Researcher: The target is an LprI family lysozyme inhibitor protein from Burkholderia gladioli: MKSVRGRALLTFAVFATDFVAGVSEVPAAGFDCRYAKSHVEKLICADTELSRLDSKLKDLFVKVQNETSGHDGETGTLIDPIGDEQRQWRETVRDRCPDASCLRKAYDARIRQVQEKWSEVLR

The starting nanobody, numbered sequentially along its chain, is: QVQLVESGGGLVQAGGSLRLSCAASGITLGRYNMAWYRQDPGKQRALVARIAIGGYTFYDDSVKGRFTISRDNAKNTVHLQMNSLKPEDTAVYYCNAEVRSTGAHYWGQGTQVTVSS

Folding the sequences together gives this model.
Amino acid sequence: MKSVRGRALLTFAVFATDFVAGVSEVPAAGFDCRYAKSHVEKLICADTELSRLDSKLKDLFVKVQNETSGHDGETGTLIDPIGDEQRQWRETVRDRCPDASCLRKAYDARIRQVQEKWSEVLR
Amino acid sequence: QVQLVESGGGLVQAGGSLRLSCAASGITLGRYNMAWYRQDPGKQRALVARIAIGGYTFYDDSVKGRFTISRDNAKNTVHLQMNSLKPEDTAVYYCNAEVRSTGAHYWGQGTQVTVSS
Repeated sequence: MKSVRGRALLTFAVFATDFVAGVSEVPAAGFDCRYAKSHVEKLICADTELSRLDSKLKDLFVKVQNETSGHDGETGTLIDPIGDEQRQWRETVRDRCPDASCLRKAYDARIRQVQEKWSEVLR
Repeated sequence: QVQLVESGGGLVQAGGSLRLSCAASGITLGRYNMAWYRQDPGKQRALVARIAIGGYTFYDDSVKGRFTISRDNAKNTVHLQMNSLKPEDTAVYYCNAEVRSTGAHYWGQGTQVTVSS
């Protein structure tokens, strides 16, 4: 008759030590990276800091757009000043960047610009 | 009842200035997108200047650098400062408030601006 001792080891440390590990998640980009098509979009999705900056810019953009957009009272046409600026910035600045270093500078500058220009809305 | 009442229109010589005022009752102007529109005979009203809830301003290209929209939340008024006036600025000017939640618009009765050569 051989022993029961093999089962006593199952009470180990299972608990307390494991649940702390999963706290930090890398922020995703502000768009769905499964659908990244351009060279620039792929660079953003491959770089943790660029993805974080893109998500930060999206959060600022949505808040400002929600408070400032509207419709023309005569024609019903959309009035979306930050939307127009964001498209122009994306096309003329962001999408002209050849690499991640350029993109980081572009995002830093745009985030600062949005925060300064719409500071009253963002409070 | 919401009311928007314009004032400050009139007759002015070209190169002169006017200051339009829009006083609101029944609403707090700081919670609305506010605008000035103009209407030429036989035409729809056209946007001239807009001040968003956060204070951000937008202008039609024909008036940039000459007109300034501002809001005084303490007095519950919005203004259009019209400088370097031209005969083509002659129109009826309307104050407008946009209700963001519904997309509805309130209109004033309009004030005539006439710029003579």

Modeller: Every structure and binding outcome here is predicted, with no measured affinities behind it.

Researcher: What is the expected affinity change for Ile53→Leu/Tyr56→Arg, in CDR2?

Modeller: A large predicted decrease. Ile53 only grazes the target's Glu67, while Tyr56 rests against its Lys117 and Trp118. The variant has no reliable pose. Replacing an aromatic ring with a positive charge beside a lysine may be costly, but the swaps aren't tested separately.

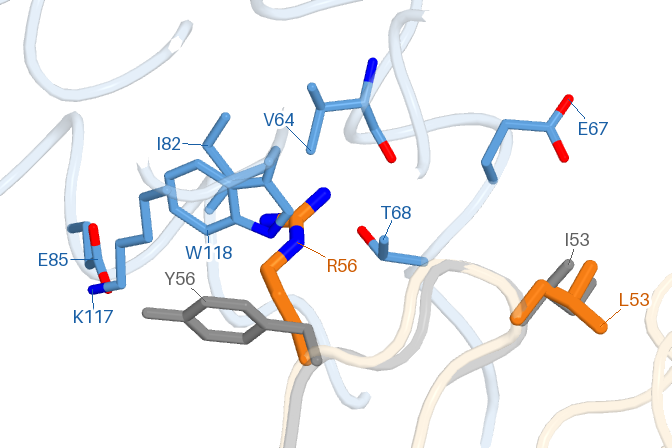
Ile53→Leu/Tyr56→Arg overlaid on the earlier pose near target Glu67, Lys117 and Trp118, with old side chains gray, new ones orange and target residues blue. The close-ups each come from a single predicted structure, whose polar contacts are dashed; the discussion ignores those that don't recur across predictions.

Researcher: What happens to binding with Arg100→Tyr, in CDR3?

Modeller: It is predicted to fall sharply. Arg100 hydrogen-bonds to the backbone of target Asn66, and with tyrosine the binder finds no convincing placement. A rigid ring probably cannot reproduce arginine's flexible reach.

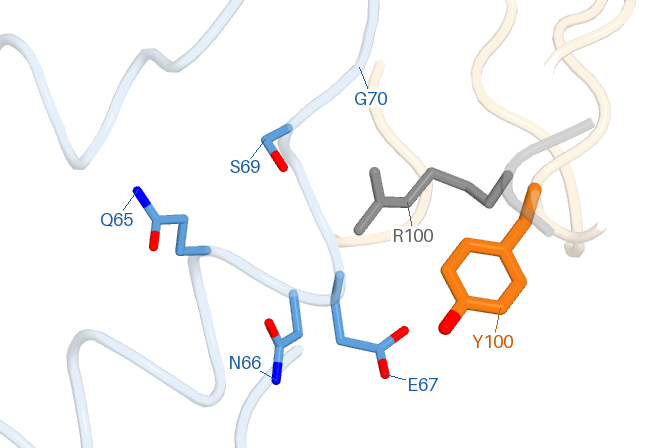
Arg100→Tyr overlaid on the earlier pose near target Asn66 and Glu67.

Researcher: Does Arg100→Pro strengthen or weaken the complex?

Modeller: It weakens it in the prediction, though less than tyrosine does, and the pose is again uncertain. Proline cannot donate a hydrogen bond to target Asn66. Both replacements also remove a positive charge near an acidic stretch of the target, which may matter.

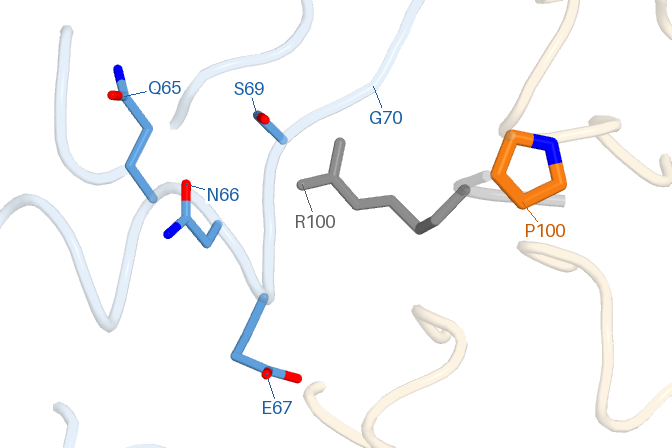
Arg100→Pro near target Asn66 and Glu67.

Researcher: Would Gly54→Val/Tyr56→Lys/Phe58→Leu bind any differently from the starting design?

Modeller: Yes, far more weakly, by the prediction. In the original CDR2, Gly54 brushes target Glu120 and Val121, and Phe58 has no lasting partner. No dependable pose emerges. Losing the ring at 56 is again a suspect, though any of these swaps could contribute.

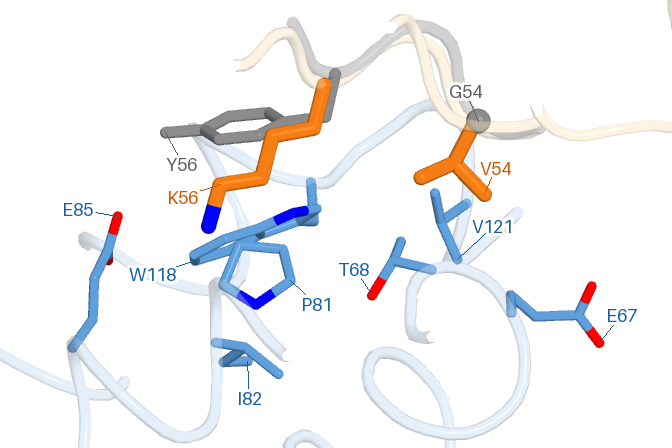
Gly54→Val and Tyr56→Lys overlaid on the earlier pose near target Glu67, Trp118 and Val121.

Researcher: What affinity change is expected from Arg50→Thr/Gly54→Met/Tyr56→Ile?

Modeller: A large computed drop, with no trustworthy pose. Arg50, in CDR2, hydrogen-bonds to the backbone of target Thr68 and lies against Ile79, and threonine is probably too short for that. The ring at 56 goes too, so the cause stays unresolved.

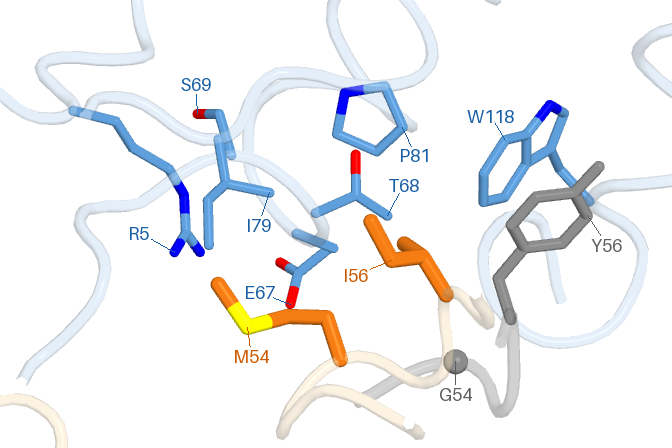
Gly54→Met and Tyr56→Ile near target Glu67, Thr68 and Trp118.

Researcher: What happens to binding with Phe58→Leu alone?

Modeller: Predicted binding goes up, making this the best design so far. Leucine lightly touches target Ile79, where phenylalanine made no steady contact. That explains little, but binder Tyr56 now lies against target Thr68, Pro81 and Trp118, so the smaller side chain may let CDR2 settle differently.

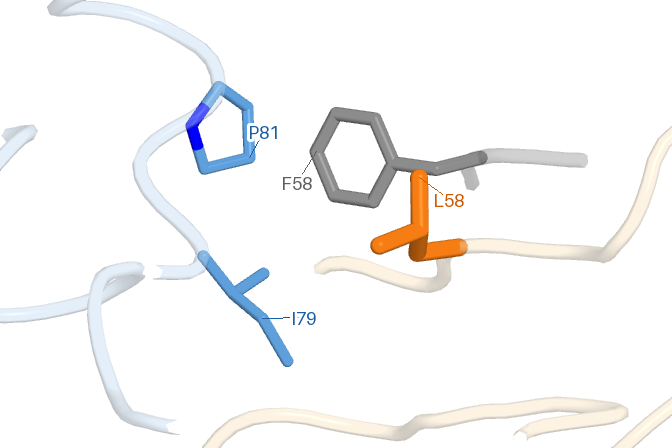
Phe58→Leu near target Ile79 and Pro81.

Researcher: Does Tyr56→Arg/Glu98→Gln strengthen or weaken that complex?

Modeller: It weakens the modelled complex greatly, leaving its pose undetermined. Besides the Tyr56 ring, this alters Glu98 in CDR3, which sits against target Gly70 and hydrogen-bonds to the backbone of His71. Glutamine keeps the shape but loses the charge. Either swap could be responsible.

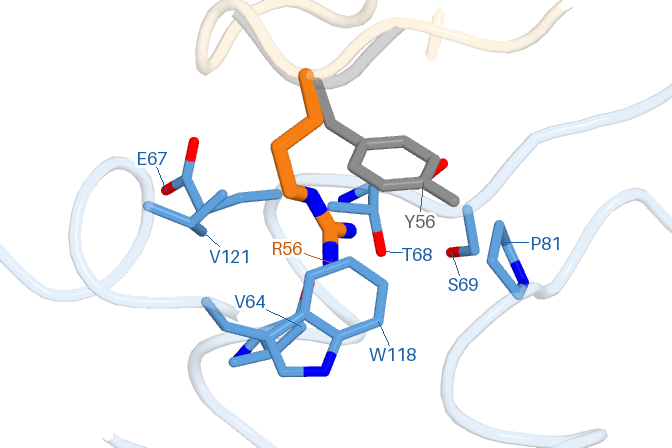
Tyr56→Arg overlaid on the earlier pose near target Thr68, Pro81 and Trp118.

Researcher: Would His105→Tyr, in CDR3, bind any differently from the best design so far?

Modeller: Yes, it is predicted to bind much more weakly. His105 hydrogen-bonds to the backbone of target His71 and rests on Gly73. Tyrosine yields no reliable pose in this design, so there are no new contacts to show why.

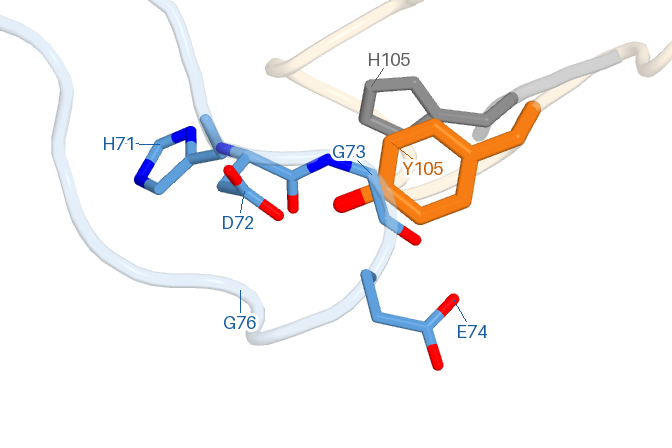
His105→Tyr overlaid on the earlier pose near target His71, Asp72 and Gly73.

Researcher: What is the expected affinity change for Asn33→His/Glu98→Thr?

Modeller: A predicted decrease, with a different pose. In CDR1, Asn33 only skims target Ser69 and Gly70, whereas histidine packs against Glu67 and hydrogen-bonds to its backbone and side chain. Thr98, however, loses Glu98's hold on target Gly70 and His71. The new bonds apparently don't compensate.

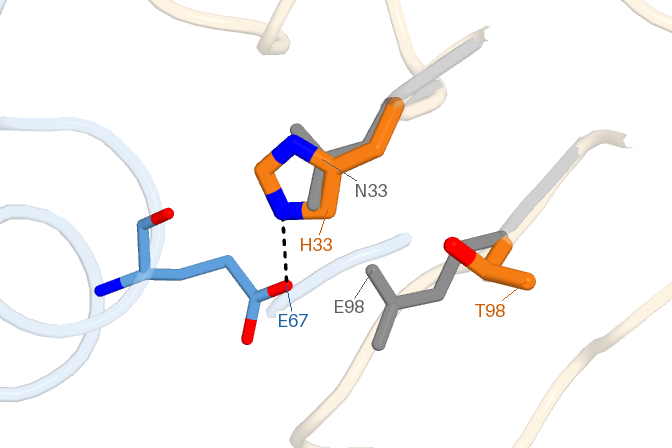
Asn33→His/Glu98→Thr near target Glu67, with the old binder overlaid on the new pose.

Researcher: What happens to binding with His105→Asp?

Modeller: The prediction is a steep fall, without a settled pose. Aspartate gives up the ring that covers target Gly73 and is poorly suited to donating a hydrogen bond to His71. Its negative charge may also be unwelcome near target Asp72.

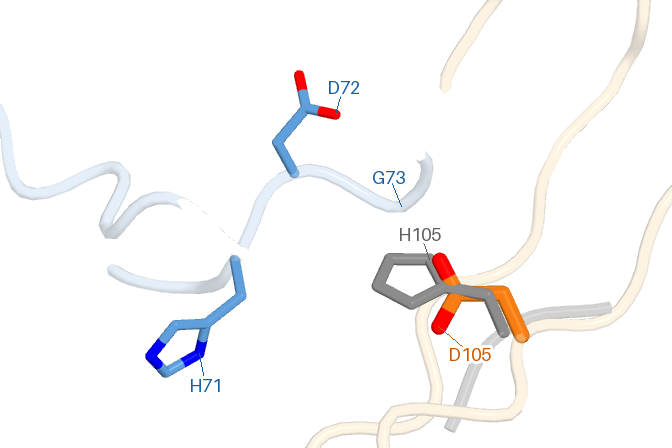
His105→Asp overlaid on the earlier pose near target His71, Asp72 and Gly73.

Researcher: Does Gly54→Arg/Tyr56→Trp strengthen or weaken the complex?

Modeller: It strengthens the predicted complex and becomes the best design so far. Gly54 only grazed target Glu67, but arginine packs against it and hydrogen-bonds to the backbone of Val121 and Arg123. Trp56 keeps tyrosine's contacts with target Thr68, Pro81 and Trp118, and its broader ring also reaches Glu67 and Val121.

The binder's backbone at 54, 55 and 56 now hydrogen-bonds to target Glu67. Binder Ala52 moves from Thr68 to Glu67, and Arg50 leaves Ile79. The loop seems to cradle the glutamate, though neither swap can take sole credit.

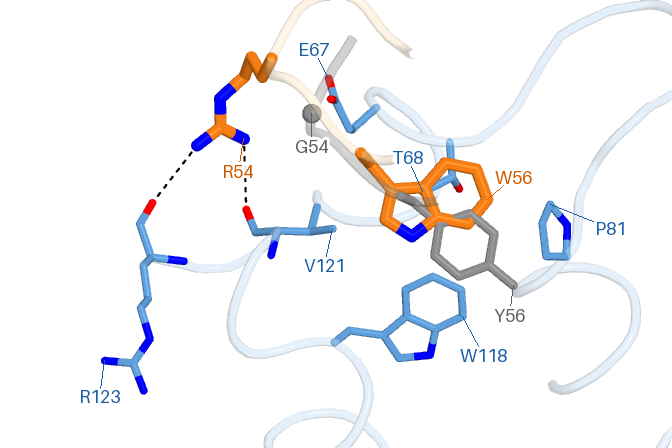
Gly54→Arg/Tyr56→Trp among target Glu67, Thr68, Pro81, Trp118, Val121 and Arg123.

Researcher: Would Arg50→Gln/Ile53→Arg/Asn96→Tyr bind any differently from that design?

Modeller: Yes, far more weakly in the prediction. Arg53 turns a faint contact with target Glu67 into a salt bridge, and Tyr96, in CDR3, packs against Gly73, which asparagine only brushed. But Gln50 loses arginine's hydrogen bonds to the backbone of target Thr68 and Ser69, and binder Gly55 and Trp56 release Glu67. Those losses seem to outweigh the gains.

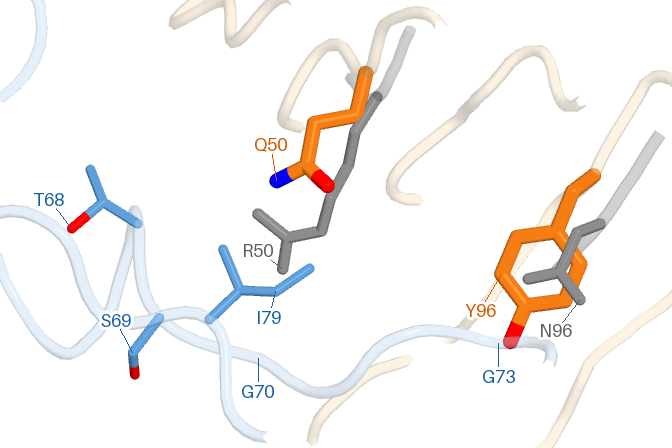
Arg50→Gln and Asn96→Tyr near target Thr68, Ser69, Gly73 and Ile79.

Researcher: What affinity change is expected from His105→Tyr, now with Arg54 and Trp56 present?

Modeller: None to speak of is predicted, so histidine stays. Tyrosine keeps the contacts with target His71 and Gly73, adds a hydrogen bond to the backbone of Asp72, and packs against His71 and Asp72. The same swap was very costly earlier, so perhaps the remodelled CDR2 makes the interface more forgiving.

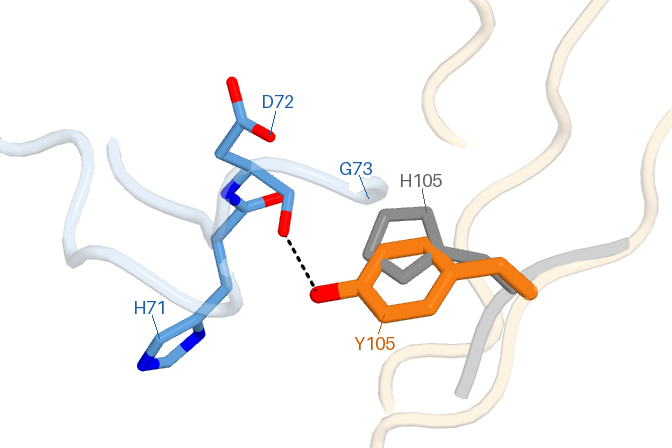
His105→Tyr beside target His71, Asp72 and Gly73.

Researcher: What happens to binding with Ala52→Val/Glu98→Lys?

Modeller: It is expected to drop heavily, and no credible pose appears. Valine may crowd the spot where Ala52 meets target Glu67, while lysine reverses the charge that faces the backbone of His71. Their effects can't be separated.

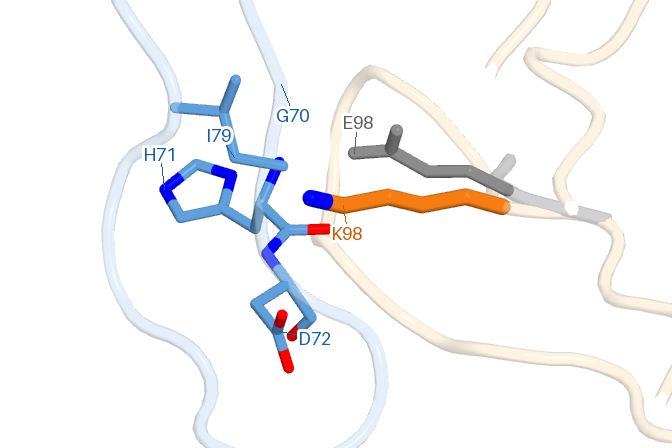
Glu98→Lys overlaid on the earlier pose near target Gly70, His71 and Asp72.

Researcher: Does Leu29→Phe/Gly30→Ser/Tyr32→Asn, in CDR1, strengthen or weaken the complex?

Modeller: It strengthens it in the prediction, giving a new best design so far. None of these positions contacts the target steadily, before or after, so contacts don't explain the gain. An effect on loop shape is only a guess.

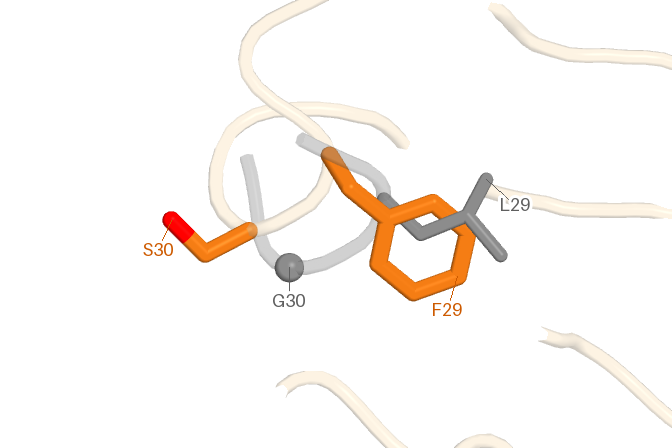
Leu29→Phe and Gly30→Ser, with no target residue close enough to draw.

Researcher: Would Arg54→Thr bind any differently from this design?

Modeller: Yes, predicted binding is much weaker. Threonine still packs against target Glu67 but no longer reaches Val121 or Arg123. The backbone bonds from binder residues 54 to 56 to Glu67 vanish, as does Ala52's contact, while Arg100 gains a salt bridge to that glutamate. This lone swap suggests that Arg54 holds the loop in place.

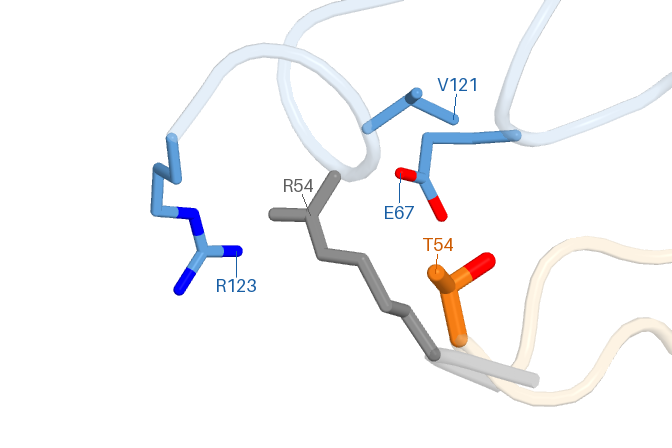
Arg54→Thr near target Glu67, Val121 and Arg123.

Researcher: What is the expected affinity change for Arg50→His/Ala52→Met?

Modeller: A large computed decrease. His50 loses the bonds to target Thr68 and Ser69 and merely grazes Ile79. Met52 spreads beyond Glu67 onto Thr68 and Ser69. Binder Arg54 gains a salt bridge to Glu67 but loses its bond to Val121, and its backbone and Gly55's let go of Glu67. Again, a salt bridge seems a poor trade for backbone hydrogen bonds.

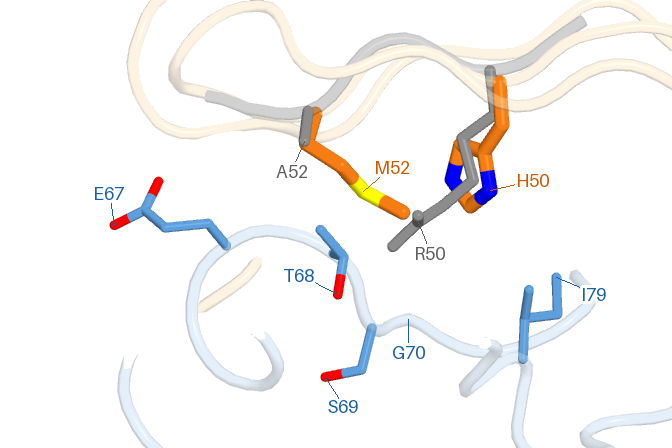
Arg50→His/Ala52→Met near target Glu67, Thr68, Ser69 and Ile79.

Researcher: What happens to binding with Leu58→Lys/Glu98→Pro?

Modeller: Modelled binding falls a long way, with no dependable pose. Lysine puts a charge where leucine brushes the target's hydrophobic Ile79. Proline cannot supply Glu98's side-chain hydrogen bonding near target His71 and may distort CDR3. Either could account for it.

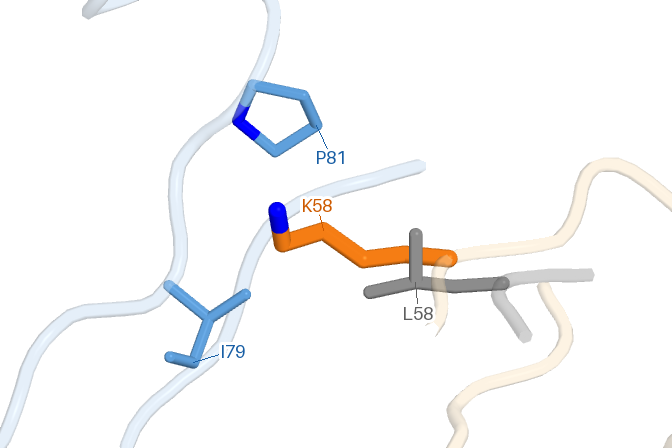
Leu58→Lys near target Ile79 and Pro81.

Researcher: Which design is best overall?

Modeller: The one carrying Leu29→Phe/Gly30→Ser/Tyr32→Asn/Gly54→Arg/Tyr56→Trp/Phe58→Leu. It has a confidently modelled interface and far better predicted binding than the start: QVQLVESGGGLVQAGGSLRLSCAASGITFSRNNMAWYRQDPGKQRALVARIAIRGWTLYDDSVKGRFTISRDNAKNTVHLQMNSLKPEDTAVYYCNAEVRSTGAHYWGQGTQVTVSS

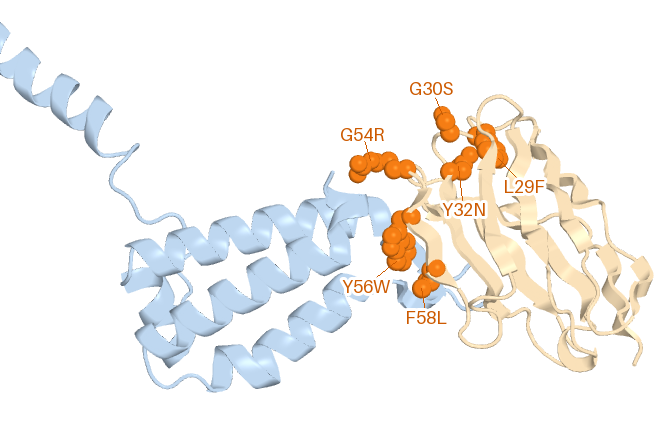
The final complex, with the target pale blue, the binder pale orange and side chains that differ from the start as orange spheres.

Researcher: What does this target want from a binder?

Modeller: The predictions favor a grip on its stretch from Asn66 to Glu74, largely through hydrogen bonds to its backbone. The side chain of target Glu67 is best met by the binder's own backbone at 54 to 56. Around it, they favor a long arginine at 54 reaching target Val121 and Arg123, and a broad aromatic at 56 covering Thr68, Pro81 and Trp118. Leucine suits 58, and alanine appears to suit 52.

Binder Arg50, Glu98 and Arg100 bond to the target's backbone at Thr68 and Ser69, His71, and Asn66 respectively. Histidine suits 105, with tyrosine tolerated only in the later design. The unaltered framework residues Tyr37, Gln44, Arg45 and Trp107 cover target Asp72 to Glu74, with Arg45 forming a salt bridge to Glu74.

The predictions disfavor threonine at 54, tyrosine or proline at 100, and aspartate at 105. Removing the ring at 56, replacing Arg50 or Glu98, and enlarging Ala52 also look unfavorable, though each is seen only alongside other swaps. Extra contacts are not favored when they cost the existing backbone hydrogen bonds.